Target, the Nif11 domain-containing protein from Eubacteriales: MSDIEKLKLILRESDSPFFTDEQLQFYLEQNDNDINKTAYECLLAKAEDDSIALPGGLSLPNNKDYWVRLAKKYRPNGSKIL

Starting nanobody binder, numbered sequentially rather than by an antibody scheme: QLQLVETGGGLVKPGGSLRLSCVVSGFIFRLWSLAWVRQAPGKELEWVSSISILMGTTYYEDSVKGRFTISTDNAKNTLYLQMSSLKPEDTAVYYCARNRPNSGPYLPDHWGQGTQVTVSS

Backbone model:
């Protein structure tokens, strides 16, 4: 399984699309292919999503707690000193 | 406390220039898309320009292409719109807006308060 395929699975992109494949590949490369760091940051971004439709349309509510709990599995333990 | 704060609007003569700024905070700046949207008096909101901060790709509405430049200073979490060759029809309130990285059928989820640009003799 490729690194991008692993990342998409971690991010639940099949059920909850948020990024394009190109964006994920680019970000993974910017993070030196560190899947855990990339997943952590991407899951926190999904937790922040407050998208709503203008009058006449609706979007599904975002389950922020779900994404935060999932992100904790990928948090770099030794990287919190910033 | 997600915030987007626009500044830099004002009164300018036709042919003049202005630079708008939008300082953002409270989110992972690099992973989102940002846009400038404007509303002229009595008109609907009009998309002006957007940028994929991660990819560096910029997009412009046809009427501003070649006159406006969108950019970011990622170290300062700031979005810019450099406006040149301003025309009276550019008169509007300009808003900074945040979009999902995959814009799909979703509209911006957060907006600033707006900054007024008036182009008049």
């Amino acid at each position: 399984m490729s690194d991008i395929e692993k990342l998409k699975l971690i991010l639940r992109e099949s059920d909850s699309p948020f990024f394009t494949d190109e964006q994920l590949q680019f970000y993974l490369e910017q993070n030196d292919n560190d899947i855990n760091k990339t997943a952590y940051e991407c899951l926190l971004a999904k937790a922040e999503d407050d998208s709503i439709a203008l009058p006449g349309g609706l979007s599904l509510p975002n389950n922020k707690d779900y994404w935060v709990r999932l992100a904790k599995k990928y948090r770099p333990n030794g990287s919190k000193i910033l | 406390q997600l915030q987007l704060v626009e500044t830099g609007g004002g009164l300018v003569k036709p042919g003049g220039s202005l630079r708008l700024s939008c300082v953002v905070s409270g989110f992972i700046f690099r992973l989102w898309s940002l846009a400038w949207v404007r509303q002229a008096p009595g008109k609907e909101l009009e998309w002006v320009s957007s940028i994929s901060i991660l990819m560096g790709t910029t997009y412009y509405e046809d009427s501003v292409k070649g006159r406006f430049t969108i950019s970011t200073d990622n170290a300062k979490n700031t979005l810019y719109l450099q406006m040149s060759s301003l025309k009276p029809e550019d008169t509007a309130v300009y808003y900074c807006a945040r979009n999902r990285p995959n814009s799909g059928p979703y509209l911006p989820d957060h907006w600033g308060q707006g900054t007024q640009v008036t182009v008049s003799s």

All structures and binding outcomes below are predicted, and none has been measured.

## Round 1: I28V and R98W

On this prediction, I28V with R98W would make binding far weaker than in the starting design, which remains the template. In the template's CDR1, I28 rests against target L44, A45 and E48, while R98 in CDR3 hydrogen-bonds to the target E48 backbone. Valine may cover less of this helix, and tryptophan may lose the bond, but the variant cannot be placed reliably enough to tell.

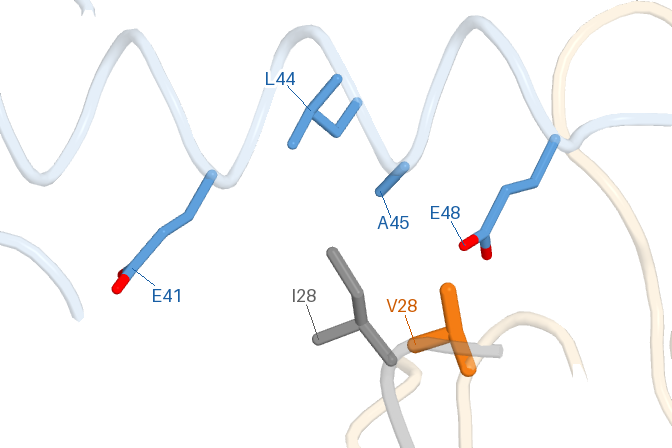
Binder I28V, overlaid on the template pose near target L44, A45 and E48, with the old side chain gray, the new one orange and target residues blue. Throughout, dashed lines are the polar contacts of just the one model drawn; the discussion ignores those that don't recur across predictions.

## Round 2: F27H and M55Y

From what the model says, F27H with M55Y likely diminishes binding. Binder F27 only grazes target E48, whereas binder M55, in CDR2, lies against target Q23 and F26. A rigid tyrosine may fit there less well than flexible methionine, although no dependable complex emerges to show this. Neither edit is kept.

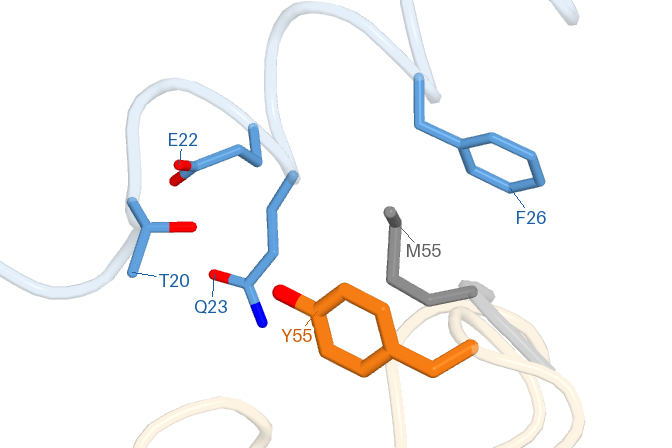
Binder M55Y beside target T20, E22, Q23 and F26.

## Round 3: R30S and R100K

With R30S and R100K, predicted binding suffers greatly, and the template stands. Binder R30 hydrogen-bonds to target Y27. Binder R100 forms a salt bridge with target D49, bonds to the P17 backbone and contacts F18 and S51. The new contacts are unresolved, but serine is much shorter than arginine, and lysine keeps the charge without the branched head that can engage several partners at once.

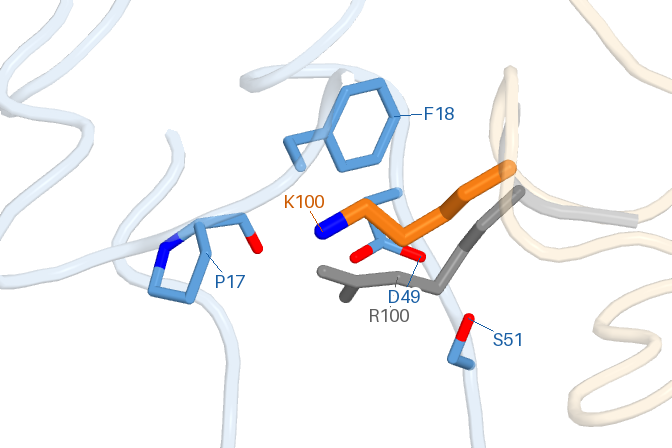
Binder R100K, overlaid on the template pose near target P17, F18, D49 and S51.

## Round 4: W32F and D109T

Given W32F and D109T, the variant is expected to fall short of the template in binding. Binder W32 lies against target F18, E48 and D49 and hydrogen-bonds to E48, which a phenylalanine side chain cannot do. Binder D109 bonds to the target D50 backbone, despite the like charge of nearby D49. The variant's placement is uncertain, and either edit could be responsible. Both are dropped.

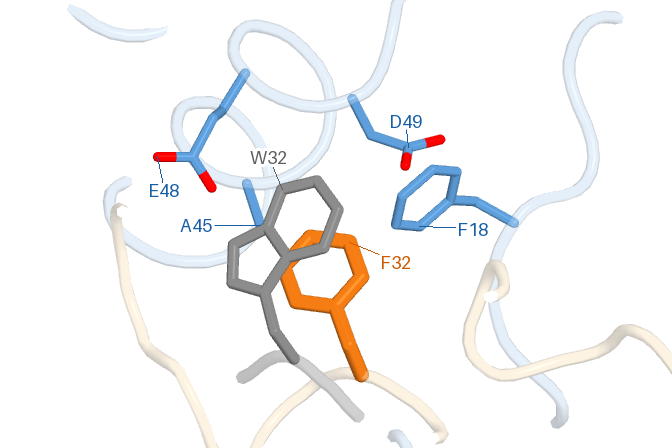
Binder W32F beside target F18, A45, E48 and D49.

## Round 5: R30M and D109S

Under R30M and D109S, the modelled interface becomes neither appreciably stronger nor weaker, so the template is unchanged. Binder S109 hydrogen-bonds to target D50 without placing a negative charge beside D49. Binder M30, however, gives up target Y27 and only brushes Q30, and binder I28 loses its contacts with target L44 and A45 and its backbone bond to E48. Reduced repulsion may offset these losses.

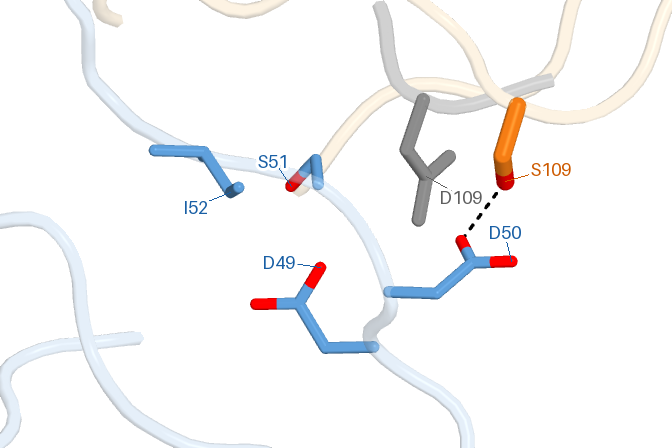
Binder D109S beside target D49, D50, S51 and I52.

## Round 6: W32Y and R100S

If W32Y and R100S were made, predicted binding would probably be severely compromised. Binder W32 and R100 both contact target F18 and D49, so the edits alter the same patch. Tyrosine offers a hydrogen-bond donor in a different position from tryptophan's, and serine cannot form a salt bridge. These explanations are inferred, since the variant finds no convincing binding mode. It is set aside.

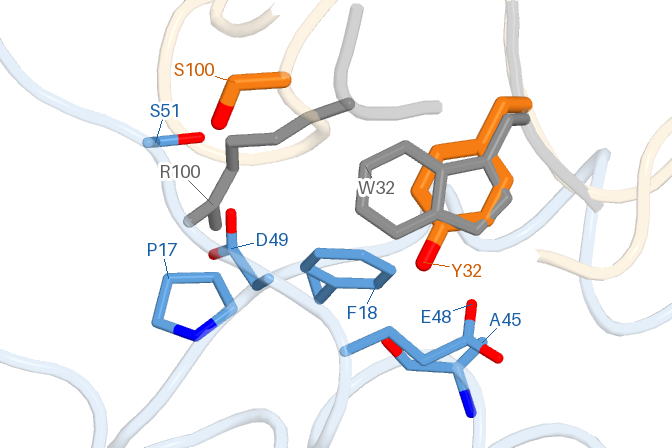
Binder W32Y and R100S, overlaid on the template pose near target F18, E48 and D49.

## Round 7: F27L and L54Y

On this prediction, F27L with L54Y would make binding much weaker, and neither is retained. Binder F27 is peripheral, but binder L54 fits against target Q23, F26 and Y27 on one face of a helix. Tyrosine may be too large there, or the phenylalanine may be needed to support CDR1. The variant's position is too uncertain to distinguish these possibilities.

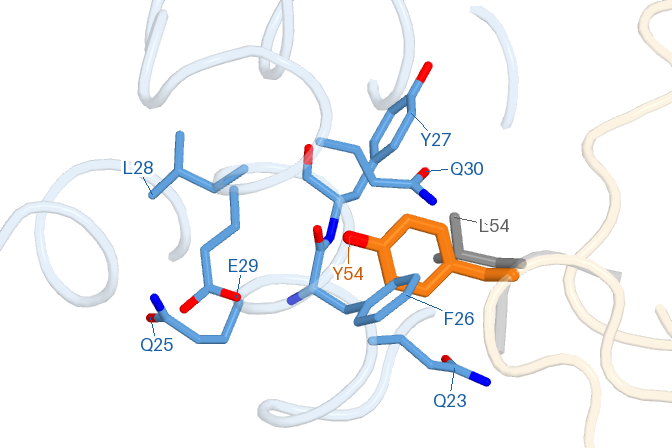
Binder L54Y, overlaid on the template pose near target Q23, F26, Y27 and Q30.

## Round 8: M55F and D109V

The model indicates that M55F with D109V likely diminishes binding, leaving the template in place. As in round 2, an aromatic ring replaces the binder methionine beside target Q23 and F26. Valine at binder 109 removes the charge near target D49, but its side chain cannot hydrogen-bond to D50. Without a trustworthy complex, either change remains a plausible cause.

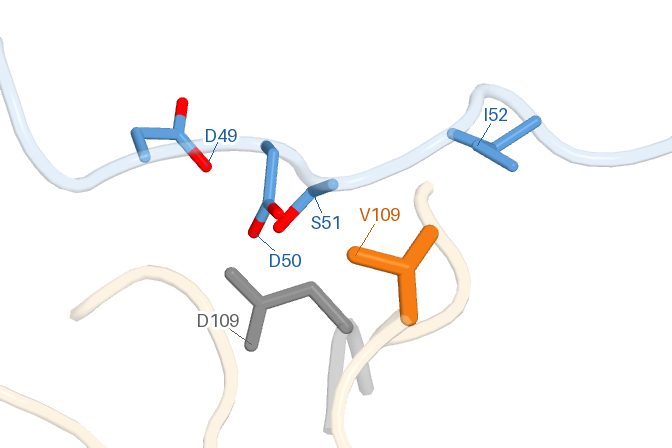
Binder D109V beside target D49, D50, S51 and I52.

## Round 9: R100I and P101F

With R100I and P101F, computed binding suffers heavily, and both are discarded. Binder P101 nestles against target F18 and F19, and its backbone hydrogen-bonds to target Q23. Phenylalanine adds bulk and removes proline's restraint on the loop, while isoleucine at binder 100 cannot pair with the charge of target D49. The new arrangement is undetermined, but this stretch of CDR3 may no longer fit.

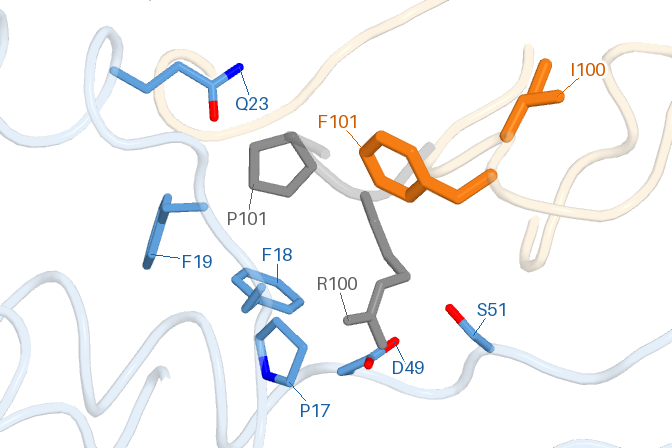
Binder R100I and P101F, overlaid on the template pose near target F18, F19, Q23 and D49.

## Round 10: M55V and R100I

Given M55V and R100I, binding is expected to fall far short of the template's, and the pair is dropped. Binder P101 is intact this time, yet the variant still lacks a well-defined position. Loss of the salt bridge to target D49 is a reasonable suspect, although the shorter valine at binder 55 may also fail to reach target Q23 and F26.

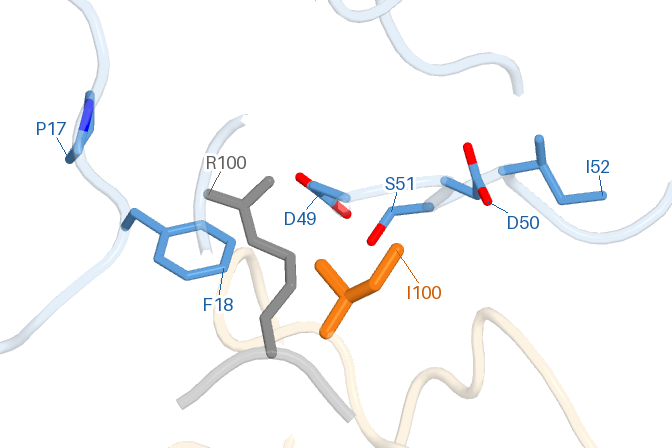
Binder R100I, overlaid on the template pose near target P17, F18, D49 and S51.

## Round 11: R30T and R100F

Under R30T and R100F, the interface is predicted to become weaker, so the template stays. Threonine at binder 30 may be too short to reach target Y27. Phenylalanine at binder 100 could offer target F18 a flat surface, but has no charge to complement D49. The modelled complex is too doubtful to establish either point.

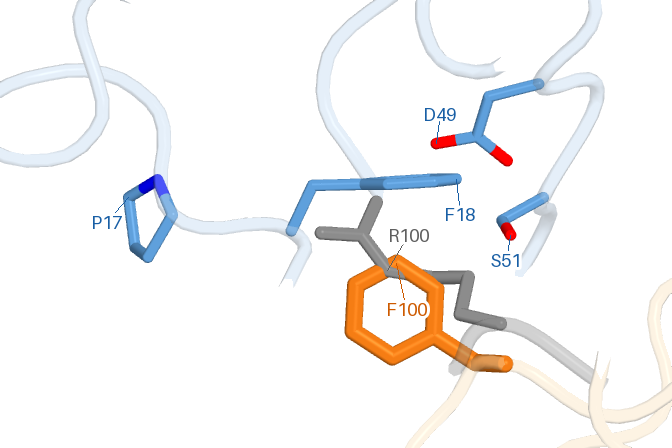
Binder R100F, overlaid on the template pose near target P17, F18, D49 and S51.

## Round 12: F29M and W32F

If F29M and W32F were made, modelled binding would probably be greatly compromised. Binder F29 has no persistent target contact and may instead support CDR1 from within. Binder W32F again removes the ring nitrogen suited to bonding with target E48. No reliable placement is found, and the loss cannot be assigned to one edit. Neither is kept.

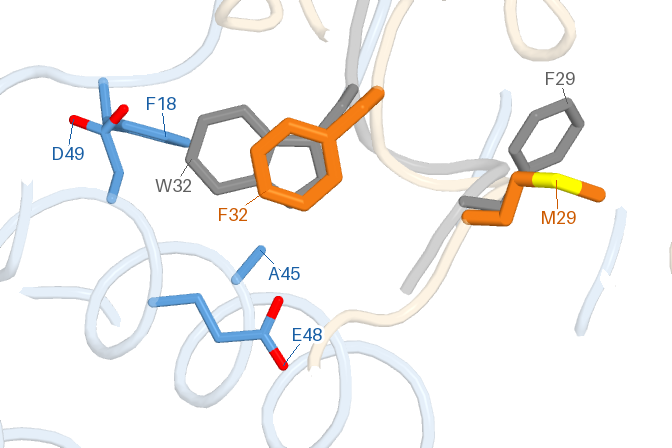
Binder W32F and F29M with target F18, A45, E48 and D49.

## Round 13: S33N and I53V

On this prediction, S33N with I53V would make binding stronger, and the variant becomes the template. Neither position consistently touches the target before or after, so contacts do not explain the gain. The edits adjoin binder W32 and L54 and might adjust how those residues are presented.

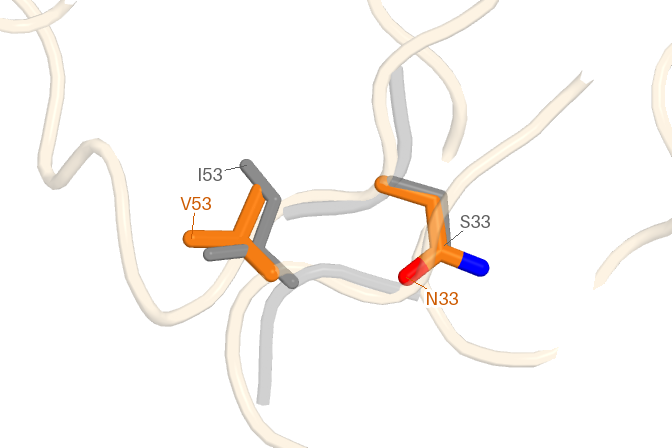
Binder S33N and I53V, with no target residue close enough to be drawn.

## Round 14: G26I and W32P

According to the model, G26I with W32P likely diminishes binding sharply, and both are rejected. Binder G26 makes only glancing contact with target E48, but may allow a backbone shape that isoleucine disfavors. Proline at binder 32 removes the large ring lying against target F18, E48 and D49. Either could distort CDR1, though the variant's bound geometry is unresolved.

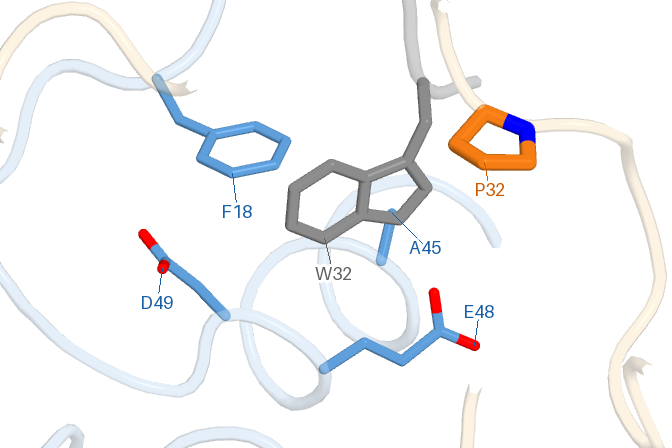
Binder W32P, overlaid on the template pose near target F18, A45, E48 and D49.

## Round 15: R30K and L107E

With R30K and L107E, predicted binding improves, and both enter the template. Going into this round, binder R30 only skims target Y27 and Q30, whereas K30 lies against Y27 and hydrogen-bonds to it. Lysine suits tyrosine by offering both a nonpolar stem and a terminal donor. Binder 107 has no lasting contact before or after this edit, so K30 is the more visible explanation, but its effect is not isolated.

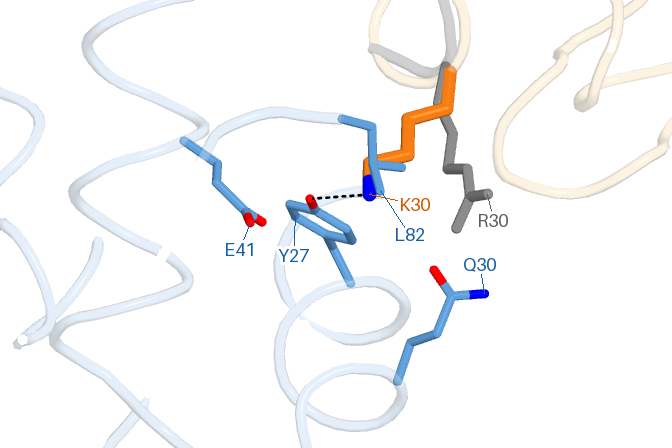
Binder R30K beside target Y27, Q30, E41 and L82.

## Round 16: N99I and D109T

Given N99I and D109T, the variant is expected to surpass the template in binding, and it takes over that role. Binder D109 sits near the like charges of target D49 and D50, while neutral T109 lightly touches D49. Relief of repulsion may outweigh the lost hydrogen bond from binder H110 to target D50. Binder 99 makes no regular contact in either form but could act indirectly. The poorer outcome with D109T in round 4 may reflect its pairing with W32F.

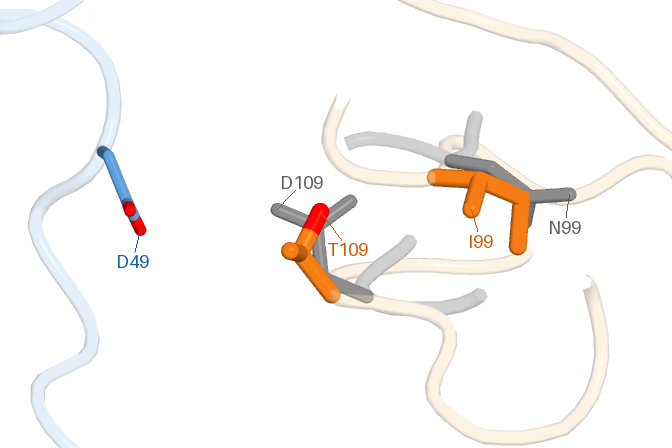
Binder D109T and N99I with target D49.

## Round 17: I28N and H110L

Under I28N and H110L, the computed interface becomes far weaker, and neither edit is adopted. Binder N28 keeps the backbone bond to target E48 but loses isoleucine's close fit against L44, A45 and E48, suggesting that this patch needs a nonpolar side chain. Binder K30 also loses target Y27, and binder L31 loses target F19, although binder R100 gains a bond to target S51. Binder 110 has no sustained contact either way.

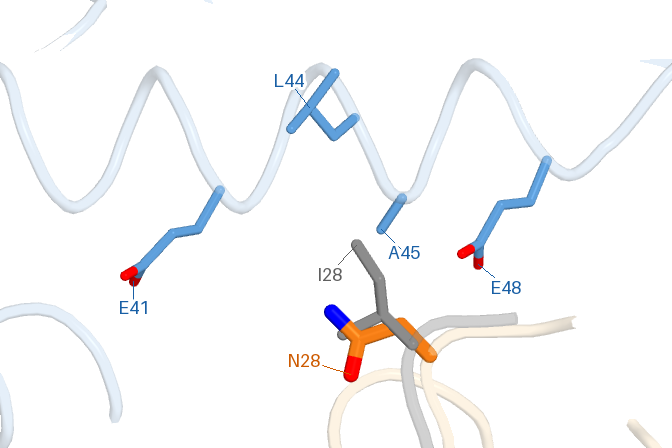
Binder I28N beside target E41, L44, A45 and E48.

## Round 18: L31W and H110E

If L31W and H110E were made, predicted binding would probably be badly compromised, so the template is retained. Binder L31 sits among target F19, Y27, E41 and A45, where tryptophan may not fit. Binder H110 is not engaged with the target, but glutamate there could restore repulsion near the acidic target loop. No credible complex is available to test either inference.

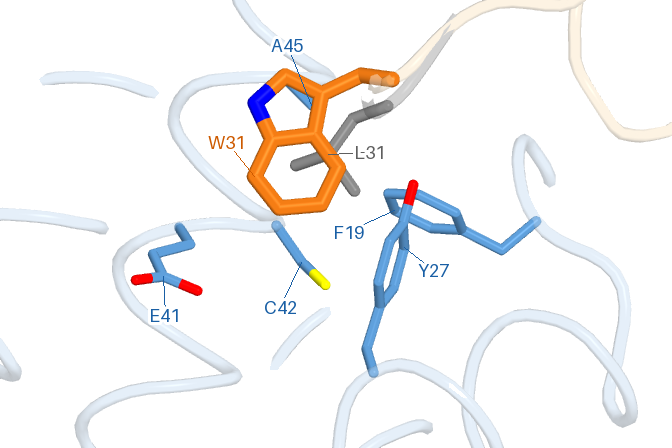
Binder L31W beside target F19, Y27, E41, C42 and A45.

## Round 19: I28L and L54F

On this prediction, I28L with L54F would make binding far weaker, and both are dropped. Leucine branches differently from the binder isoleucine that meets target L44 and A45, and phenylalanine adds bulk beside target F26 and Y27. The new contacts cannot be read with confidence, but both edits preserve hydrophobicity, suggesting that shape matters at one or both sites.

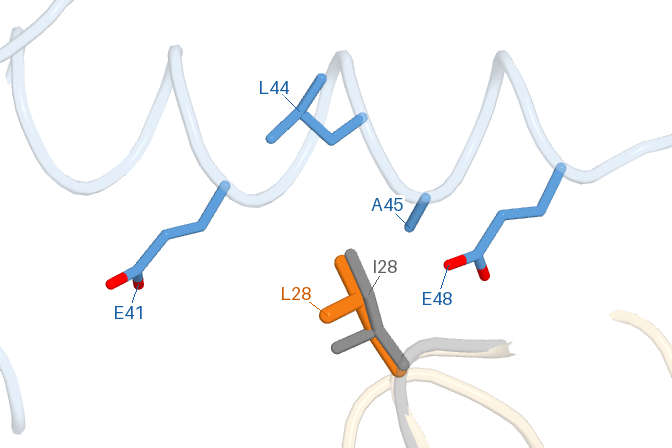
Binder I28L beside target E41, L44, A45 and E48.

## Final design and target preferences

The best design is the round 16 variant, carrying R30K, S33N, I53V, N99I, L107E and D109T: QLQLVETGGGLVKPGGSLRLSCVVSGFIFKLWNLAWVRQAPGKELEWVSSISVLMGTTYYEDSVKGRFTISTDNAKNTLYLQMSSLKPEDTAVYYCARIRPNSGPYEPTHWGQGTQVTVSS

It is predicted to bind far better than the starting design, with moderate confidence in the modelled interface.

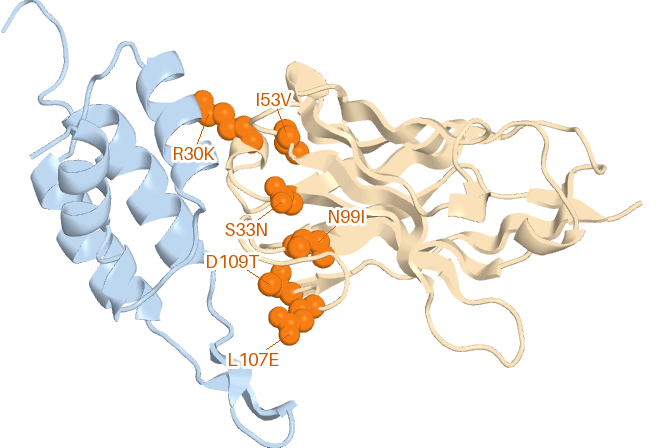
The final complex, with the target pale blue, the binder pale orange and side chains that differ from the start as orange spheres.

The predictions favor closely fitting, nonaromatic hydrophobic side chains against the target's helices: binder I28 on target L44 and A45, binder L31 between target Y27 and A45, and binder L54 and M55 on target Q23 and F26. They also favor a long donor, as in binder K30, for target Y27, and a large ring with a donor, binder W32, for target F18 and E48. In CDR3, binder R100 pairs with target D49, while binder P101 and N102 cover target F18 and F19 and supply backbone hydrogen bonds. A small, neutral polar residue appears to suit binder 109.

Because every edit is tested in a pair, these preferences are inferences. The predictions argue against replacing binder W32 or R100, even conservatively, against changing the shape or polarity of binder I28, and against aromatic rings at binder 31, 54 or 55. They also suggest keeping negative charge away from target D49 and D50.